Antibody recognition of a DUF1876 domain-containing protein

This site on a DUF1876 domain-containing protein poses a problem of mixed chemistry. Its strands, loops and helix place charged groups and exposed backbone beside nonpolar side chains, and an antibody Fv must compensate for each polar group it takes out of water.

Target sequence: MREWTVRVSIYESGDDTHAQAVLLGDSPQHLKAEGDSHRAPDDPVVPEIGDEVAAGRALRHLAERLLVTADDDIAAVTGEDAHVRRS

Starting Fv: VH: QVQLVQSGAEVKKPGASVKVSCKASGYTFDFDEINWVRQAPGQGLEWMGWIIIPDGKTNYAQKVQGRVTMTADTSTSTAYMDLRSLRSDDTAVYYCAREYFTDDGVSVGGLAVWGQGTTVTVSS VL: DIVMTQTPLSLSVTPGQPASISCKSSQSLRDEFGITLLYWYLQKPGQPPQLLIYEASNRLSGVPDRFSGSGSGTDFTLKISRVEAEDVGIYYCMQARQYPLTFGQGTKVEIK

In silico complex, binder last:
């Protein structure tokens, strides 16, 4: 069994929420992705919605990057272009 | 436009200190990581350390450990590198640099955006 | 520390001809997630370094396709399929697998 850890940090400032998803590893520079949300003036003031959107976007970007890595690894092994299904 | 703009050239005597500034613009500095790299005349590149802006954590190369302090001021979007007890072999161009971020907001490592460099000359 | 060894240290190329630069690391640059933490830079005269290739083989946006990176583990190659005058400078490889970040010694590319 292998276990990977992703740390999501959420920063709120006014109507803006920023999230950072970091794939924790042994290397100095971690693979990480960011997500943002902005509350429009007419939207409800519910901080959890901003948190959910920003964190969700950060995690989606990180997941998409991992699939790119998998495509590259498959291409290296087979000698052909690859595209892992995104389902 | 993502930019890093550094302070001007410095001439120092051995034993003095120098503080180089690196002002960021065109992105959200508050969540960044700033690396410092130096290059002695006619020589290669030497990584000095980095600072993780949100929490202020630092990691310094062993060669400069104990003589360097890296800081950041989010109110001015400026990183600083303070090198103390200068020696003639600290003569170099000092660069600040940040990681590469793809258009999708993913950091893939590396040092993609570099300041223009700050020449520090240490001579008696 | 991971030692990065470049060969050759100097390269004189006829315009329009290919160039190849080798970079060897003292240990594997592949991390636990399968990512190869190897980066290539060009430092043109009087300029800061500019990133060309990230993660061994990926060109940065805006980098001409005559540049290609390959290799894995400890052996890496940067190729320039057709050297142009604007490619003159010093090329560096860098690893980000562990602290401290380390660079190769550089390869000076000149037009002859």

All structures, and all judgements of whether a mutation helps, harms or preserves binding, are computed rather than measured. Numbering runs sequentially along each chain, without an antibody scheme. Binder residues are marked VH or VL, and unmarked residues belong to the target. The baseline is the best design so far.

1. On a first assessment, VH p.Phe31Asp with VL p.Tyr99Trp seems neutral for predicted binding. In CDR-H1, the aspartate still touches Tyr11, exchanges packing on His18 for a hydrogen bond, and engages Gln20. In CDR-L3, tryptophan covers Pro28 as tyrosine did. The new contacts appear to be worth about as much as the old, and the starting design remains the baseline.

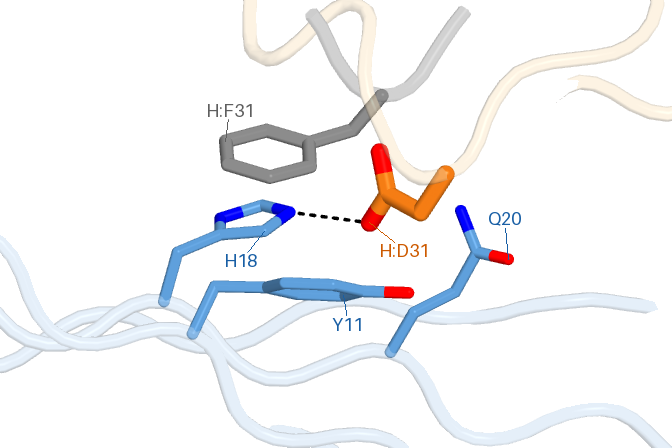
VH p.Phe31Asp beside Tyr11, His18 and Gln20, with the old side chain gray, the new one orange and target residues blue. Dashes in these pictures mark polar contacts in a single prediction; a bond that most other predictions lack is treated as absent in the text.

2. With VH p.Val106Ser and VL p.Gly34Arg on the binder, predicted binding falls below the baseline. The CDR-H3 valine rests against helical His61 and Arg65, whereas serine retains only Arg65. The CDR-L1 arginine gains a salt bridge to Asp73. Lost nonpolar packing may outweigh that gain, although the arginine could carry its own cost. Neither mutation is kept.

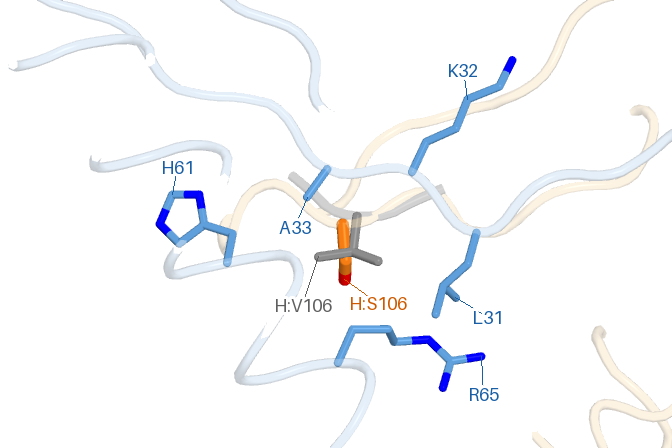
VH p.Val106Ser with target Lys32, His61 and Arg65.

3. Owing to VH p.Thr28Ile and VH p.Trp50Ile, the modelled interaction is reinforced. VH Ile28 lies against Tyr11 and His18, where threonine had no stable contact, and nearby VH Phe31 extends to Ser9, Ile10 and Gln20. In CDR-H2, VH Ile50 gives up the tryptophan's contact with Pro28. Broader nonpolar coverage of the strands plausibly explains the gain, and both mutations enter the baseline.

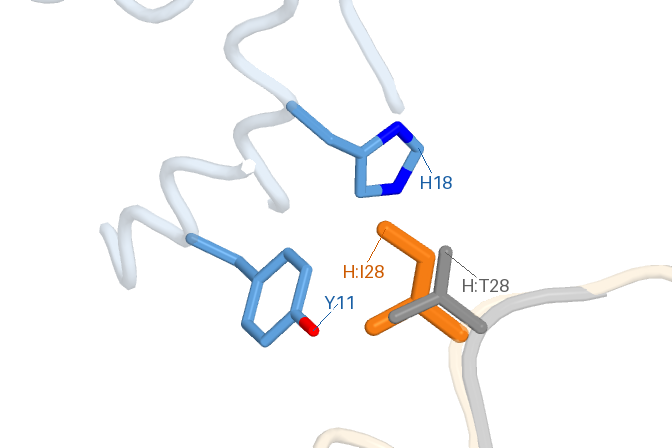
VH p.Thr28Ile near target Tyr11 and His18, with the old binder superimposed on the new pose.

4. The predicted consequence of VL p.Phe33Pro with VL p.Gly34Ala is weakened binding. The CDR-L1 phenylalanine spans Trp4, Leu23, Leu24 and Gly25; proline reaches only the first two, and alanine merely grazes the target. VH Phe31 also loses its recently gained contacts. A less completely covered hydrophobic patch is a likely cause, and the pair is discarded.

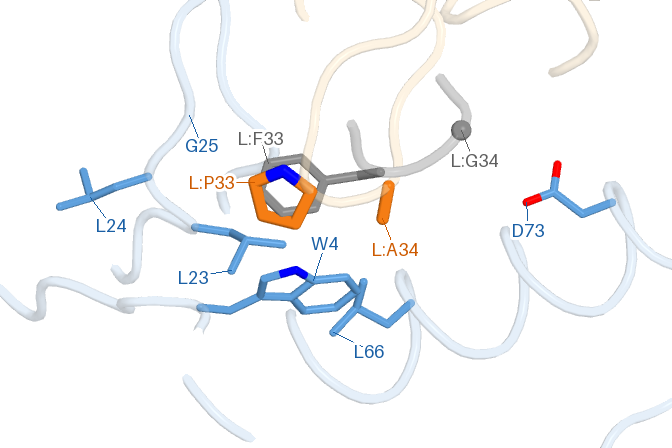
VL p.Phe33Pro and VL p.Gly34Ala with target Trp4, Leu23, Leu24, Gly25 and Asp73.

5. After VH p.Phe31Met and VL p.Gly34Thr, computed binding of the target improves. Flexible methionine retains Ser9, Tyr11 and Gln20 but releases Ile10 and His18. Threonine hydrogen-bonds to Asp73, which glycine scarcely reached, while VL Arg30 loses its salt bridge to that residue. A short hydroxyl side chain may suit this carboxylate, but these mixed changes do not clearly explain the gain. Both mutations are carried forward.

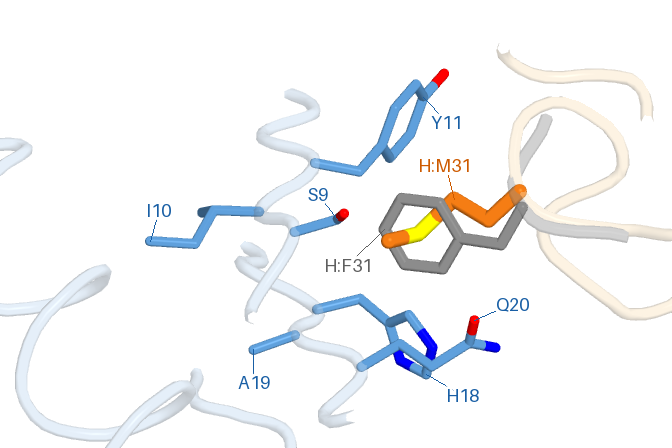
VH p.Phe31Met among target Ser9, Ile10, Tyr11, His18 and Gln20.

6. Relative to the baseline, the design with VH p.Asp32Asn and VH p.Ser107Asn is expected to bind better. VH Asn32 hydrogen-bonds to Gln20, where aspartate had no lasting partner. In CDR-H3, VH Asn107 preserves serine's bonds to the Lys32 backbone and adds one to the backbone of His30. Amides both donate and accept hydrogen bonds, which probably suits these polar groups. Although VH Asp104 loses its backbone bond to His61, this design becomes the baseline.

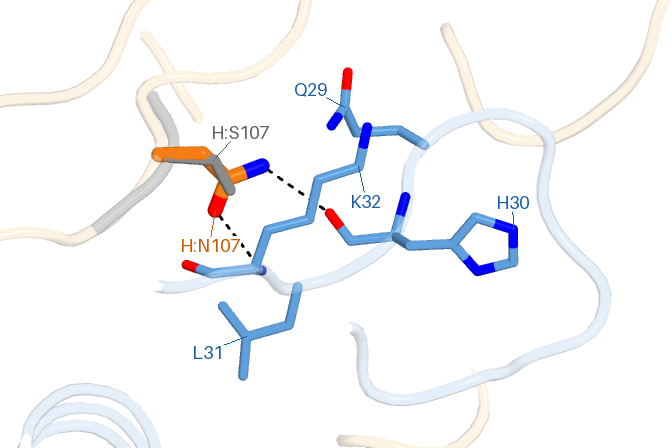
VH p.Ser107Asn alongside target Gln29, His30, Leu31 and Lys32.

7. At first inspection, VH p.Gly105Met with VL p.Asp31Asn seems to leave predicted binding unchanged. The CDR-H3 methionine maintains glycine's backbone pairing with Glu34 and adds packing against Glu34 and His61, while VH Phe101 loses Gln20. VL position 31 only brushes Ser27 in either form. The added packing apparently brings no net benefit, and the baseline stands.

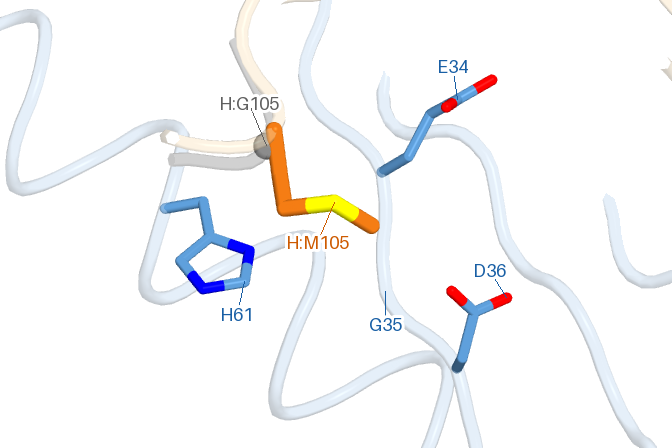
VH p.Gly105Met with target Glu34, Gly35, Asp36 and His61.

8. With VH p.Asp30Ala and VL p.Arg97Lys on the binder, modelled binding is about level with the baseline. Alanine abandons the CDR-H1 contact with Tyr11. The CDR-L3 lysine keeps the backbone hydrogen bond to Ser27 but lacks arginine's side-chain bond. Both lost contacts seem dispensable, though neither mutation is adopted.

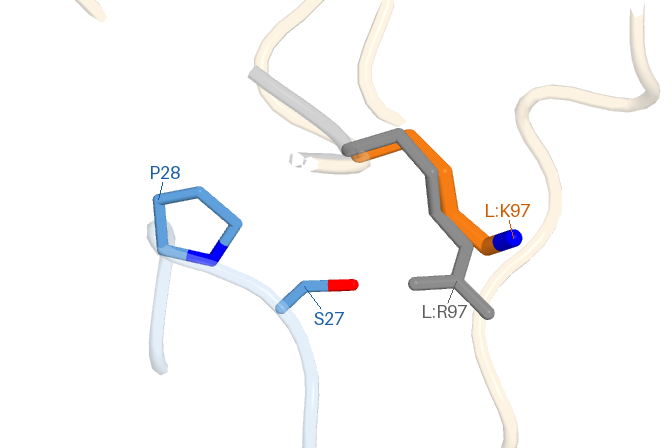
VL p.Arg97Lys beside target Ser27 and Pro28.

9. Owing to VL p.Glu32Asn and VL p.Phe33Lys, the predicted interaction is severely undermined. Asparagine removes a negative charge near Asp26 and still bonds to its backbone, although VL Asp31 now approaches that same acid. Lysine retains Trp4 and Leu23 but, like proline, loses Leu24 and Gly25. Replacing a ring with a charge on this nonpolar patch is probably costly, and the baseline is retained.

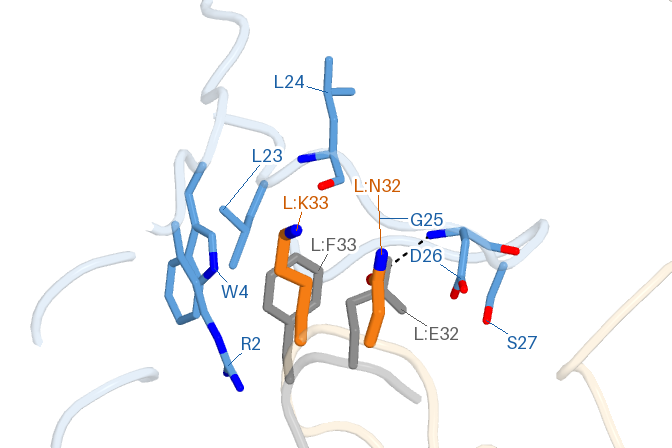
VL p.Phe33Lys and VL p.Glu32Asn with target Trp4 and Leu23 through Ser27.

10. The computed consequence of VH p.Asn107Ser with VL p.Leu37Phe is weaker binding. Serine still holds the Lys32 backbone but loses that of His30, and VH Glu99 no longer packs against Lys32. The CDR-L1 phenylalanine adds Ser27 to leucine's contact with Gln29. That extra packing may fail to repay the lost hydrogen bond, and both mutations are set aside.

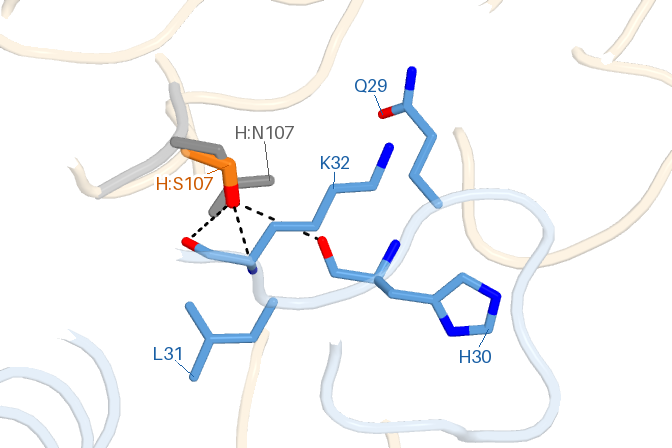
VH p.Asn107Ser near target Gln29, His30, Leu31 and Lys32.

11. After VH p.Glu33Asp and VH p.Asn107Ser, predicted binding deteriorates. The shorter CDR-H1 acid preserves the salt bridge to Lys32. Serine, however, makes neither of asparagine's side-chain bonds to the His30 and Lys32 backbone, and VH Asn32 loses Gln20. A thinner hydrogen-bond network is the likely cost, so the baseline is unchanged.

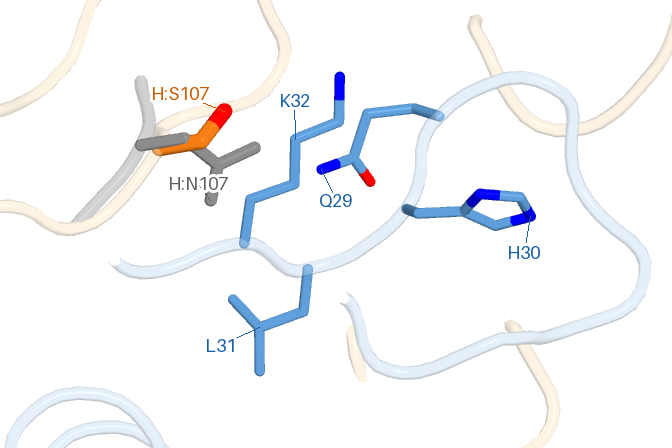
VH p.Asn107Ser with the target segment from Gln29 to Lys32.

12. Relative to the baseline, the design with VH p.Phe101Tyr and VH p.Asn107Ser is expected to bind worse. The CDR-H3 tyrosine still covers Lys32, Ala33 and Glu34, and exchanges packing on Gln20 for a hydrogen bond. Serine again misses His30. Three weaker designs now share this reversion, which implicates it, although it is never tested alone. The pair is not kept.

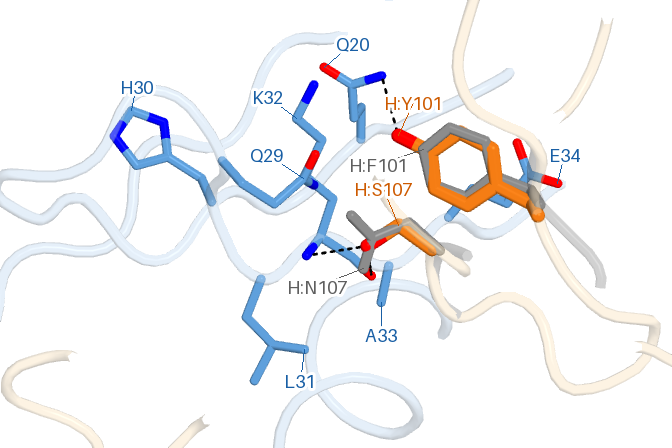
VH p.Phe101Tyr and VH p.Asn107Ser with target Gln20 and Gln29 through Glu34.

13. On a first reading, VL p.Phe33Tyr with VL p.Glu55Gly seems to harm predicted binding greatly. Tyrosine preserves the phenylalanine's contacts and adds a bond to the Leu24 backbone, though neighbouring VL Glu32 loses its packing on Gly25 and Asp26. Glycine abolishes the CDR-L2 salt bridge to Arg65. That missing charge pair is the likelier cause, but the tyrosine cannot be cleared. Neither is adopted.

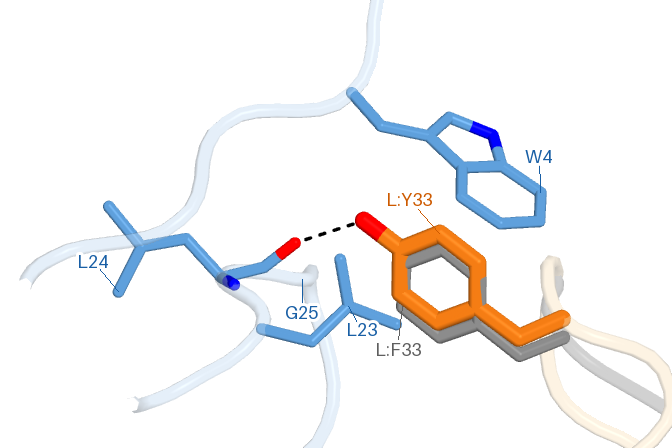
VL p.Phe33Tyr against target Trp4, Leu23, Leu24 and Gly25.

14. With VH p.Phe101Leu and VH p.Asp104Trp on the binder, modelled binding drops far below the baseline. Phenylalanine spans Gln20, Lys32, Ala33 and Glu34, whereas leucine reaches only Glu34. Tryptophan, like aspartate, hardly meets His61, and VH Asn107 loses its bond to His30. A broad ring may be needed to seat CDR-H3 on the strands, and the baseline stands.

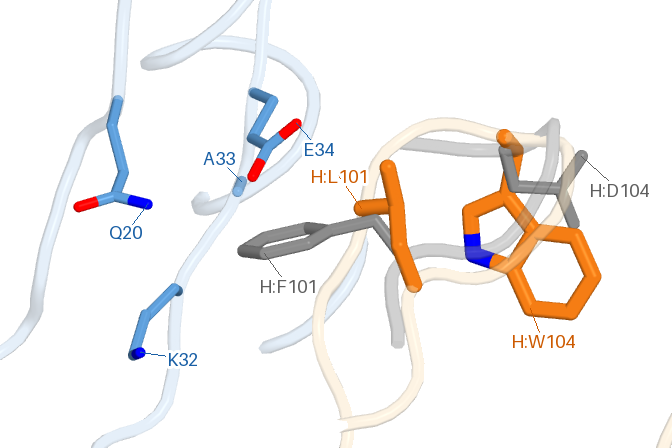
VH p.Phe101Leu and VH p.Asp104Trp with target Gln20, Lys32, Ala33 and Glu34.

15. Owing to VL p.Thr34Tyr and VL p.Ala96Leu, the computed interaction is undermined. Tyrosine forfeits threonine's hydrogen bond and only skims Arg2 and Asp73. The CDR-L3 leucine packs against Gln29, which alanine hardly reached, while VH Asp30 loses Tyr11. The bulky ring probably cannot place its hydroxyl as threonine does, and both mutations are rejected.

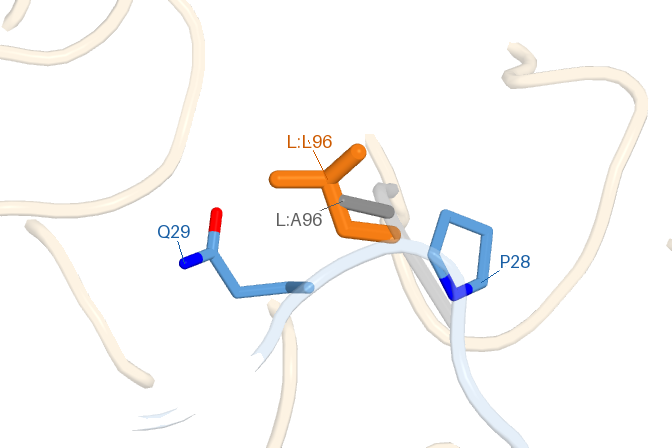
VL p.Ala96Leu beside target Pro28 and Gln29.

Design 6 is the best overall, with a confidently modelled interface and far better predicted binding than the start. It carries p.Thr28Ile, p.Phe31Met, p.Asp32Asn, p.Trp50Ile and p.Ser107Asn in VH, and p.Gly34Thr in VL.

Final Fv: VH: QVQLVQSGAEVKKPGASVKVSCKASGYIFDMNEINWVRQAPGQGLEWMGIIIIPDGKTNYAQKVQGRVTMTADTSTSTAYMDLRSLRSDDTAVYYCAREYFTDDGVNVGGLAVWGQGTTVTVSS VL: DIVMTQTPLSLSVTPGQPASISCKSSQSLRDEFTITLLYWYLQKPGQPPQLLIYEASNRLSGVPDRFSGSGSGTDFTLKISRVEAEDVGIYYCMQARQYPLTFGQGTKVEIK

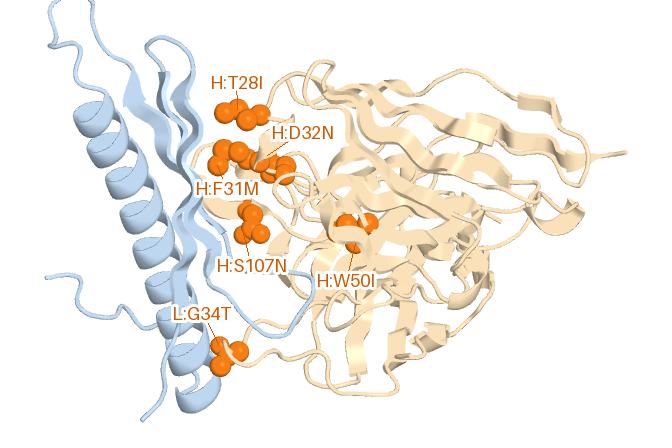
The final complex, with the target pale blue, the binder pale orange and side chains that differ from the start as orange spheres.

Because the mutations come in pairs, preferences at single positions remain inferences. For packing, the predictions favor aromatic rings at VL 33, over the Trp4 and Leu23 patch, and at VH 101, across Lys32 to Glu34, with nonpolar VH Ile28 and VH Met31 around Tyr11. For hydrogen bonding, they favor compact neutral side chains: VH Asn107 at the His30 and Lys32 backbone, VH Asn32 at Gln20, and VL Thr34 at Asp73. The favored design also pairs acids with the target's bases, VH Glu33 and VH Glu99 with Lys32 and VL Glu55 with Arg65. The predictions disfavor designs that replace either ring with a nonaromatic residue, remove the acid at VL 55, put serine at VH 106 or VH 107, or place a bulky residue at VL 34.